# Mutations in a minibinder against a DUF2703 domain-containing protein

The target was a DUF2703 domain-containing protein from Euryarchaeota.

Target sequence: MKRNLIIEWKHIGTTVTGTCERCSLTGGAILDVLEDLQPYFRQKNITARFRETVLPDSQIDESNQVLINGVPLEEYLSGAEVVQTPCCSCACITGQDEAECRAIDVGDERYEAIPPDLLKQVIIGVVESWEAPCSCGCDCGPDMKCE

Starting binder sequence: NQEEEEEFYLEVEEILKGEVGTLIIDLGDKLTKKERETFKKLYKERNFKKLKKFIKYLKKKHQ

Every structure and effect reported here was predicted by computation rather than measured.

## Mutant 1

With L16->K and Y43->H, the binder underperformed the starting design in silico. Binder L16 had rested against target E52, while Y43 had covered target L31 and F50 and hydrogen-bonded to E52. The mutant could not be placed reliably. Histidine may be too short and polar to replace tyrosine here, although L16->K could also have contributed.

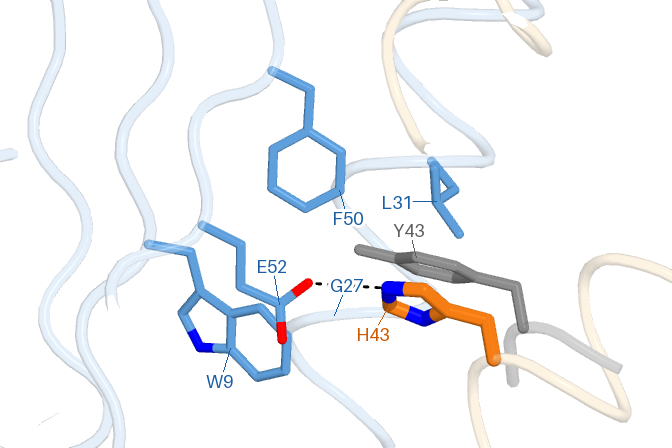
Binder Y43->H with target W9, G27, L31, F50 and E52, showing the old side chain in gray, the new one in orange and target residues in blue. Each close-up shows one of several predicted models, with close polar atoms joined by dashes; some don't hold up in repeat predictions, and the text doesn't count them.

## Mutant 2

The combination of L16->K, I25->V, D29->H and R36->P underperformed the starting design. Binder I25 had lain against target L34 and Q38, and D29 had formed a salt bridge with target R42; the new contacts were uncertain. Lost packing, a lost charge pair and a proline in helix 2 were all plausible costs.

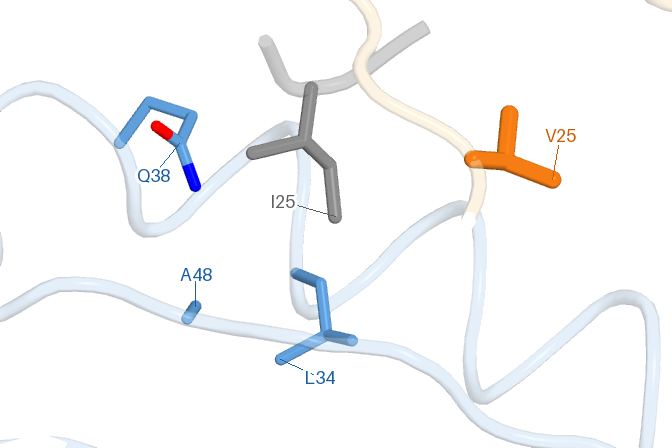
Binder I25->V with target L34, Q38 and A48, the mutant superimposed on the earlier design's pose.

## Mutant 3

Together, E19->Y and R46->N underperformed the starting design by a wide margin. Binder E19 had paired with target R51, and the loop residue R46 had leaned on target W9 while pairing with E52. No dependable binding mode emerged, perhaps because neither neutral replacement could form a salt bridge.

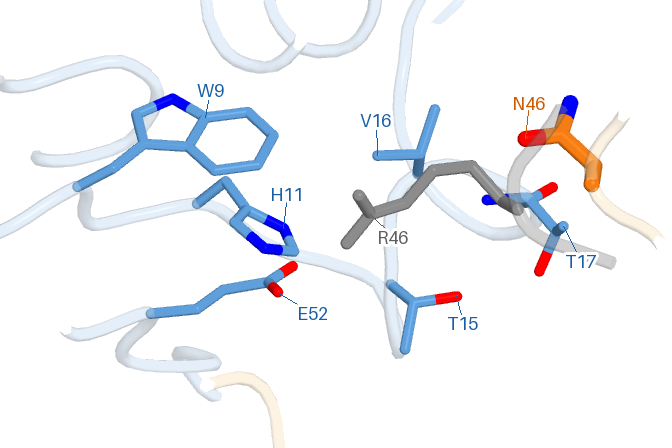
Binder R46->N beside target W9, H11, T15, V16, T17 and E52.

## Mutant 4

A mutant carrying I24->F and K44->R outperformed the starting design in silico and became the running best. Where binder I24 had only grazed target L31 and E35, the larger F24 packed against them. Binder R44 kept the lysine's contact with target G28 and salt bridge to D32, adding a backbone hydrogen bond to target S24.

Elsewhere, binder G18 gained a main-chain hydrogen bond with target E52, while binder L16, E19 and Y43 lost some packing. Better coverage of the target's helical surface may explain the gain, but neither mutation was tested alone.

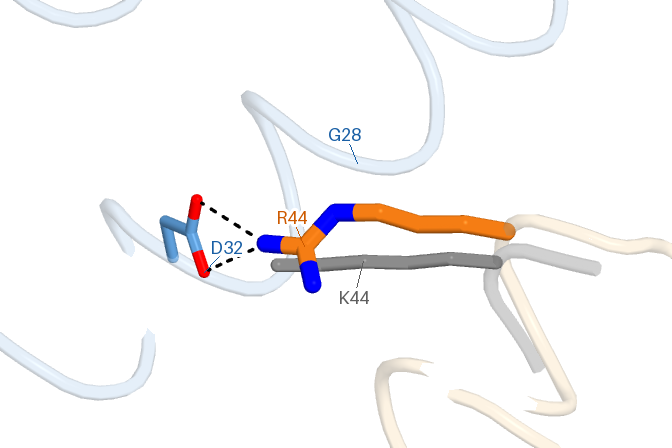
Binder K44->R beside target G28 and D32.

## Mutant 5

Introducing E19->P and R44->K gave a mutant that greatly underperformed the running best. Binder E19, by now paired with target R49, gave way to a proline that only brushed target E52, and neighbouring G18 lost its main-chain bond. Binder K44 retained target G28 and D32 but lost S24. Proline may have distorted helix 1, though its effect could not be separated from the reversion.

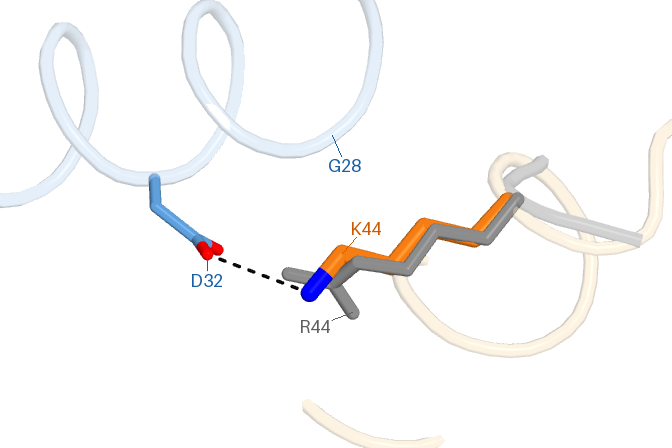
Binder R44->K beside target G28 and D32.

## Mutant 6

The pair E4->L and K52->Y underperformed the running best. Neither binder position, in helices 1 and 3 respectively, touched the target consistently before or after. The bond from binder G18 to target E52 disappeared, but direct contacts did not explain the result.

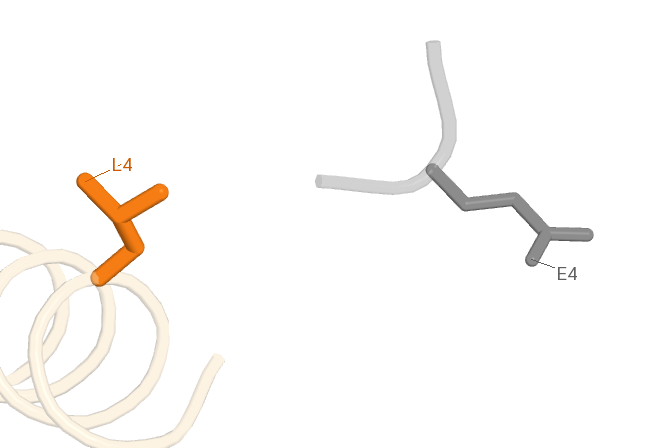
Binder E4->L, with the old binder superimposed on the new pose and no target residue near enough to draw.

## Mutant 7

With I25->V and Y43->I, the design heavily underperformed the running best. Its position on the target was left unresolved. Valine shortened the side chain that had met target L34 and Q38, while isoleucine removed the ring over target L31 and F50 and the hydroxyl able to bond to E52. Either mutation could have loosened the hydrophobic centre of the interface.

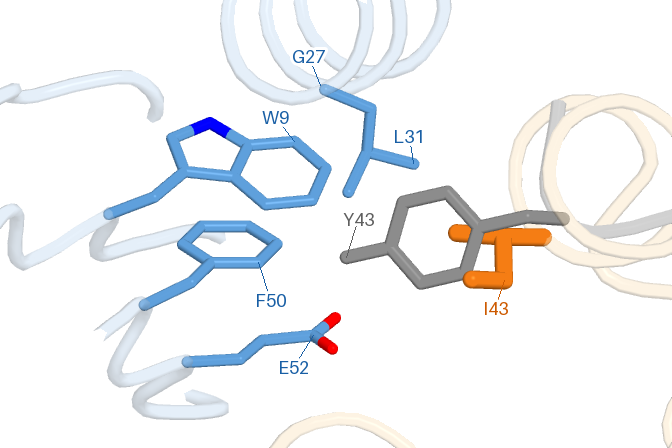
Binder Y43->I among target W9, G27, L31, F50 and E52.

## Mutant 8

Combined, K17->L, D29->E, R44->E and F48->V greatly underperformed the running best in silico. No reliable complex was obtained. Binder K17 and F48 had made only marginal contacts, whereas D29 and R44 had paired with target R42 and D32, respectively. Repulsion between binder E44 and target D32 was one likely cost, and the longer E29 may have fitted less well.

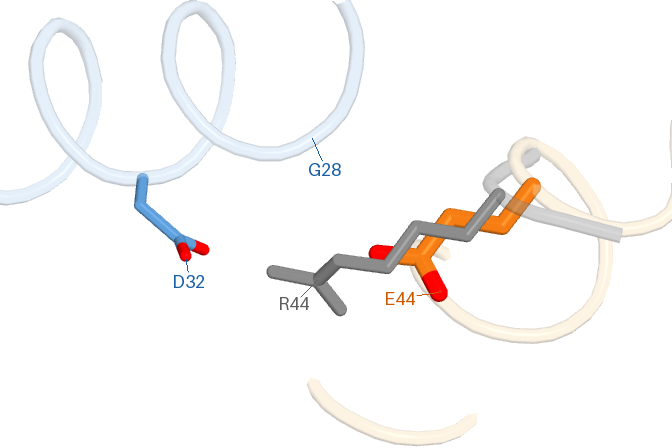
Binder R44->E near target G28 and D32.

## Mutant 9

The mutant bearing D29->W, K40->V, R44->F and F48->N underperformed the running best by a large margin. Its binding mode was uncertain. Binder D29 had paired with target R42, K40 with target D32 and E35, and R44 with target D32. Hydrophobic replacements probably left those target charges poorly compensated.

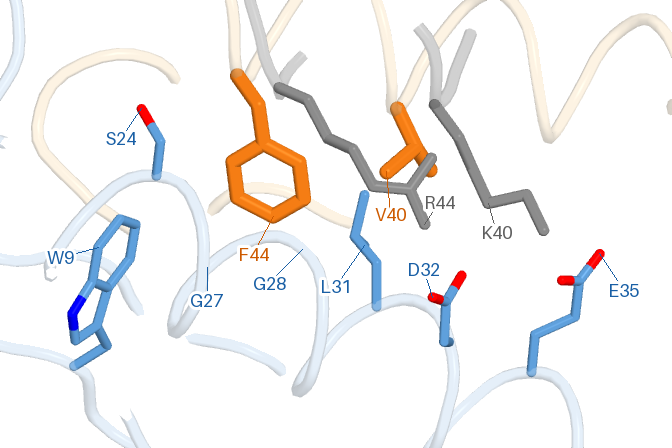
Binder R44->F and K40->V with target W9, S24, G27, G28, L31, D32 and E35, the mutant overlaid on the earlier design's pose.

## Mutant 10

After I25->L and R36->L, the binder underperformed the running best. Binder L25 kept target L34 and Q38 and also reached A48. Binder R36, however, had formed a salt bridge with target E35, which L36 scarcely touched. Losing that pairing may have outweighed the extra packing, or leucine may have suited position 25 less well.

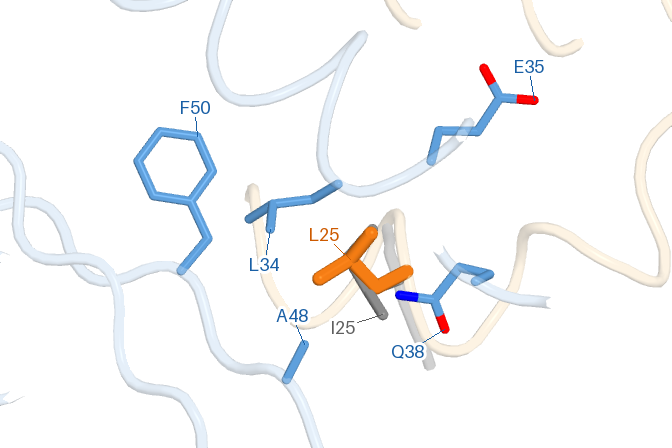
Binder I25->L among target L34, E35, Q38, A48 and F50.

## Mutant 11

The mutations I25->V and R46->K produced a design that greatly underperformed the running best. Binder V25 held on to target L34 but lost Q38. Binder K46 merely skimmed target W9, T15 and E52, without the arginine's packing or salt bridge. This suggested that charge alone was insufficient at position 46, where a flat guanidinium group can meet both an aromatic ring and a carboxylate, although the valine may have shared responsibility.

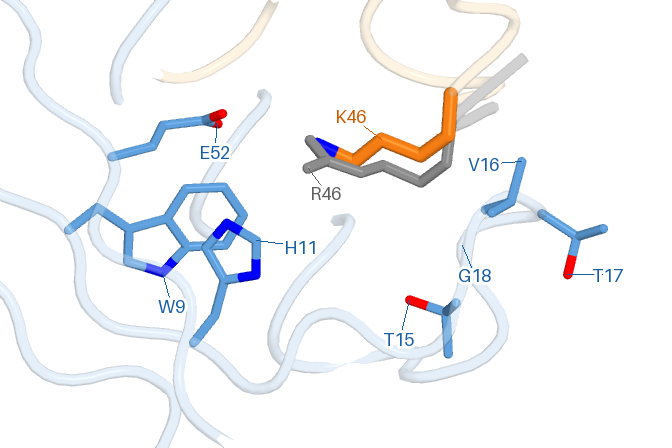
Binder R46->K with target residues W9, H11, T15, V16, T17, G18 and E52.

## Mutant 12

In silico, the set F24->N, R36->H, R44->K and R46->N severely underperformed the running best. The mutant found no well-defined position. It lacked the ring against target L31 and E35, as well as the arginines facing target E35, D32 and E52, so several losses may have accumulated.

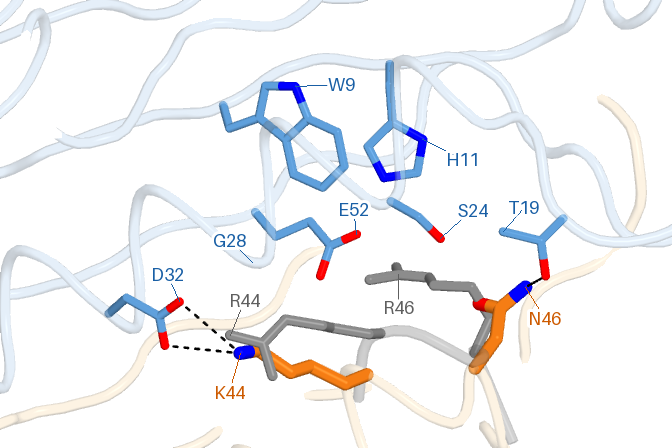
Binder R46->N and R44->K with target W9, H11, T19, S24, G28, D32 and E52.

## Mutant 13

Carrying G18->H and R36->H, this mutant underperformed the running best. Binder H18 lost the glycine's main-chain bond to target E52 and made no lasting contact in return. Binder H36 touched and hydrogen-bonded to target E35, but a mostly neutral histidine may have been a poor substitute for the arginine's salt bridge.

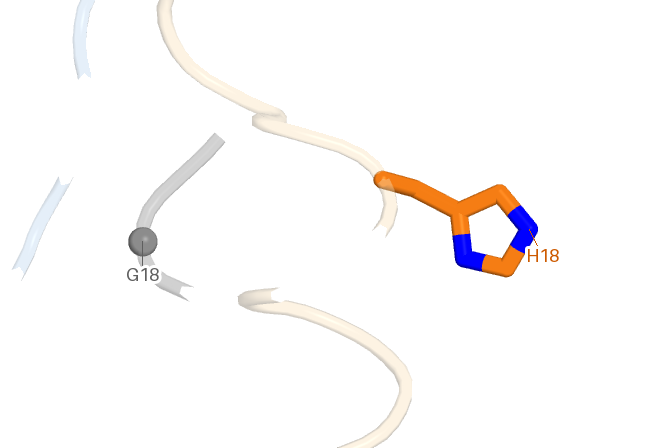
Binder G18->H, with the old binder overlaid on the new pose and no target residue close enough to show.

## Mutant 14

With L10->K, T22->N, L23->I and G28->L, the binder outperformed the running best and took its place. Binder N22 preserved the threonine's contact with target R49 and hydrogen bond to the F50 backbone, adding a hydrogen bond to R49 and packing against F50. Binder L28 reached target E35 and Q38, where glycine had offered no side chain. Binder positions 10 and 23 still made no consistent contact.

Binder I25 also gained contact with target R49, and D29 a hydrogen bond to target Q38. Against this, binder G18 lost its bond to target E52, R44 lost its salt bridge to target D32, and E37 approached the like-charged target E35. Binder N22 and L28 were the likeliest sources of the gain, though neither was isolated.

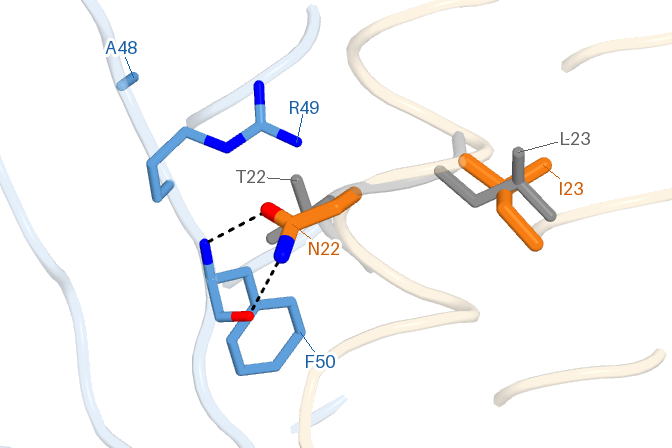
Binder T22->N and L23->I with target A48, R49 and F50.

## Mutant 15

The pair K17->A and G18->P roughly matched the running best and was not retained. Before and after, binder position 17 only grazed target E52, and position 18 target F50 and E52, so there was probably little to lose. Elsewhere, binder E6 gained contact with target V16, while D29 lost its hydrogen bond to target Q38.

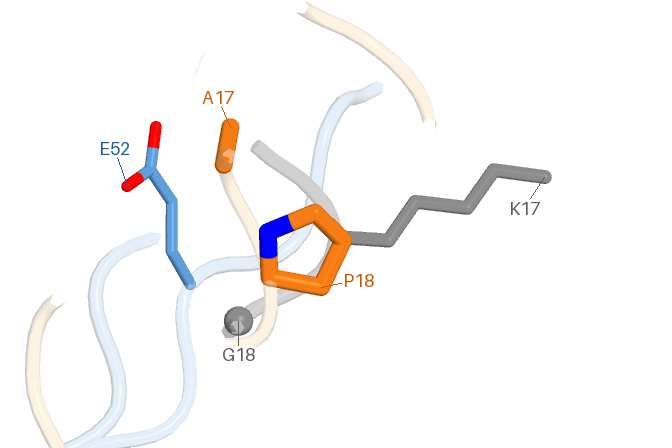
Binder K17->A and G18->P near target E52, the old binder superimposed on the new pose.

## Mutant 16

A design with L16->H and F24->L underperformed the running best in silico. Binder H16 made a new contact with target V54, whereas L24 kept target L31 but lost E35. Binder G18 regained its bond to target E52, yet N22 and I25 each lost an interaction with target R49, and D29 its bond to target Q38. Leucine may have filled position 24 less well than phenylalanine, or the histidine may have shifted helix 1.

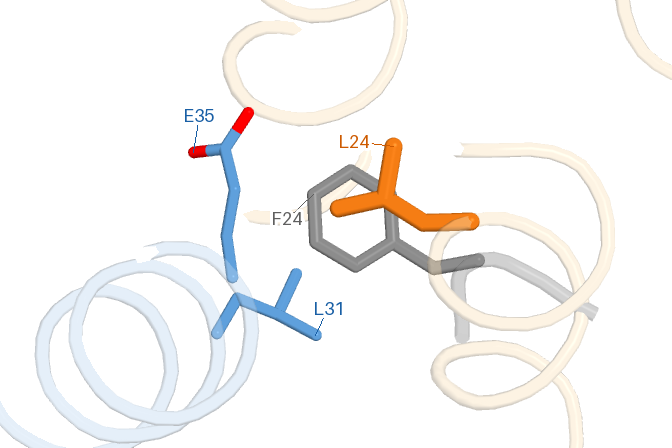
Binder F24->L beside target L31 and E35.

## Mutant 17

Together, V12->A, K17->A, G18->P and K49->L outperformed the running best and were carried forward. Binder A17 now settled against target E52, while P18 remained marginal. Binder Y9 gained packing with target V16, and binder E13 and R46 gained hydrogen bonds to target T14 and H11, respectively.

Only V12->A and K49->L distinguished this design from mutant 15, so one or both made the difference in this background. Neither position contacted the target steadily, suggesting an indirect effect, perhaps on how the binder's helices sat together.

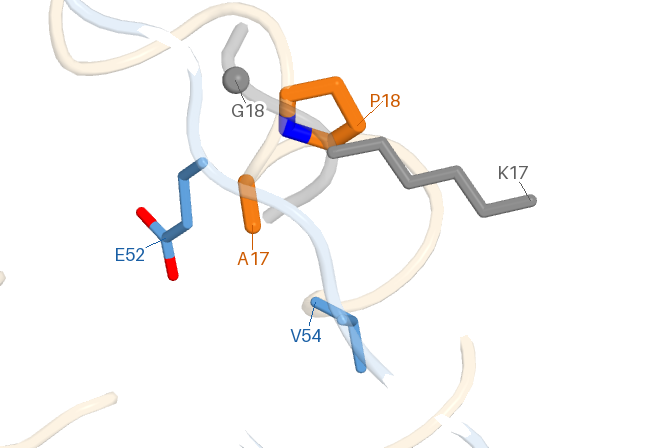
Binder K17->A and G18->P near target E52 and V54, the old binder superimposed on the new pose.

## Mutant 18

The combination of Y9->W, E13->A, K40->R and R46->P underperformed the running best by a wide margin. Its contacts could not be assigned reliably. Alanine lacked the polar side chain that binder E13 had presented to target T14, and proline could not reproduce the reach of R46 to target W9, H11 and E52. These losses seemed more serious than the larger side chains facing target V16 and D32, but were not tested separately.

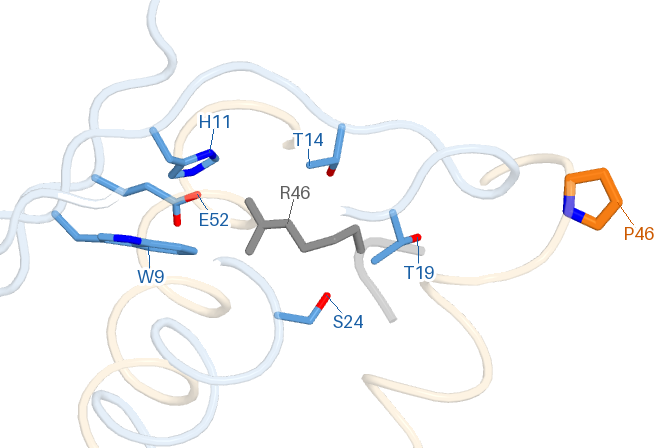
Binder R46->P with target W9, H11, T14, T19, S24 and E52, the mutant overlaid on the earlier design's pose.

## The best design and what the predictions favored

Mutant 17 was the overall best and far outperformed the starting design in silico. It carried L10->K, V12->A, K17->A, G18->P, T22->N, L23->I, I24->F, G28->L, K44->R and K49->L.

Final binder sequence: NQEEEEEFYKEAEEILAPEVGNIFIDLLDKLTKKERETFKKLYRERNFLKLKKFIKYLKKKHQ

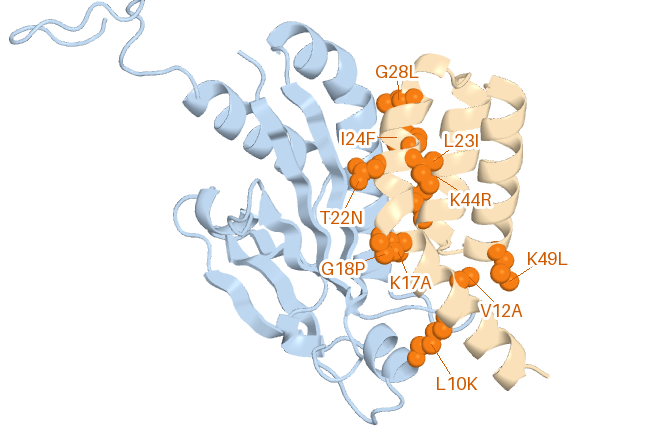
The whole final complex, with the target in pale blue, the binder in pale orange and side chains that differ from the start as orange spheres.

Because every mutant combined mutations, preferences at single positions remained inferences. The predictions favored a well-filled hydrophobic centre: aromatic binder F24 and Y43, joined by F39, around target L31, with aliphatic I25 against target L34 and L28 against target E35 and Q38. Tyrosine appeared to suit position 43 because it covered target W9, G27 and F50 while hydrogen-bonding to E52.

Around this centre, the predictions favored complementary polar groups. Acidic binder D26 and D29 met target R49 and R42, basic R36 and K40 faced the target's acidic patch at D32 and E35, and N22 bonded to target R49 and the F50 backbone. Arginine was favored at binder position 44, beside target S24 and G28, and at 46, against target W9, H11 and E52. Binder Y9 and E13 extended the interface onto the target loop at V16 and T14.

The predictions disfavored designs that shrank binder positions 24, 25 or 43, replaced R46 even with lysine, removed the charges facing the target helix, or placed an acid opposite target D32.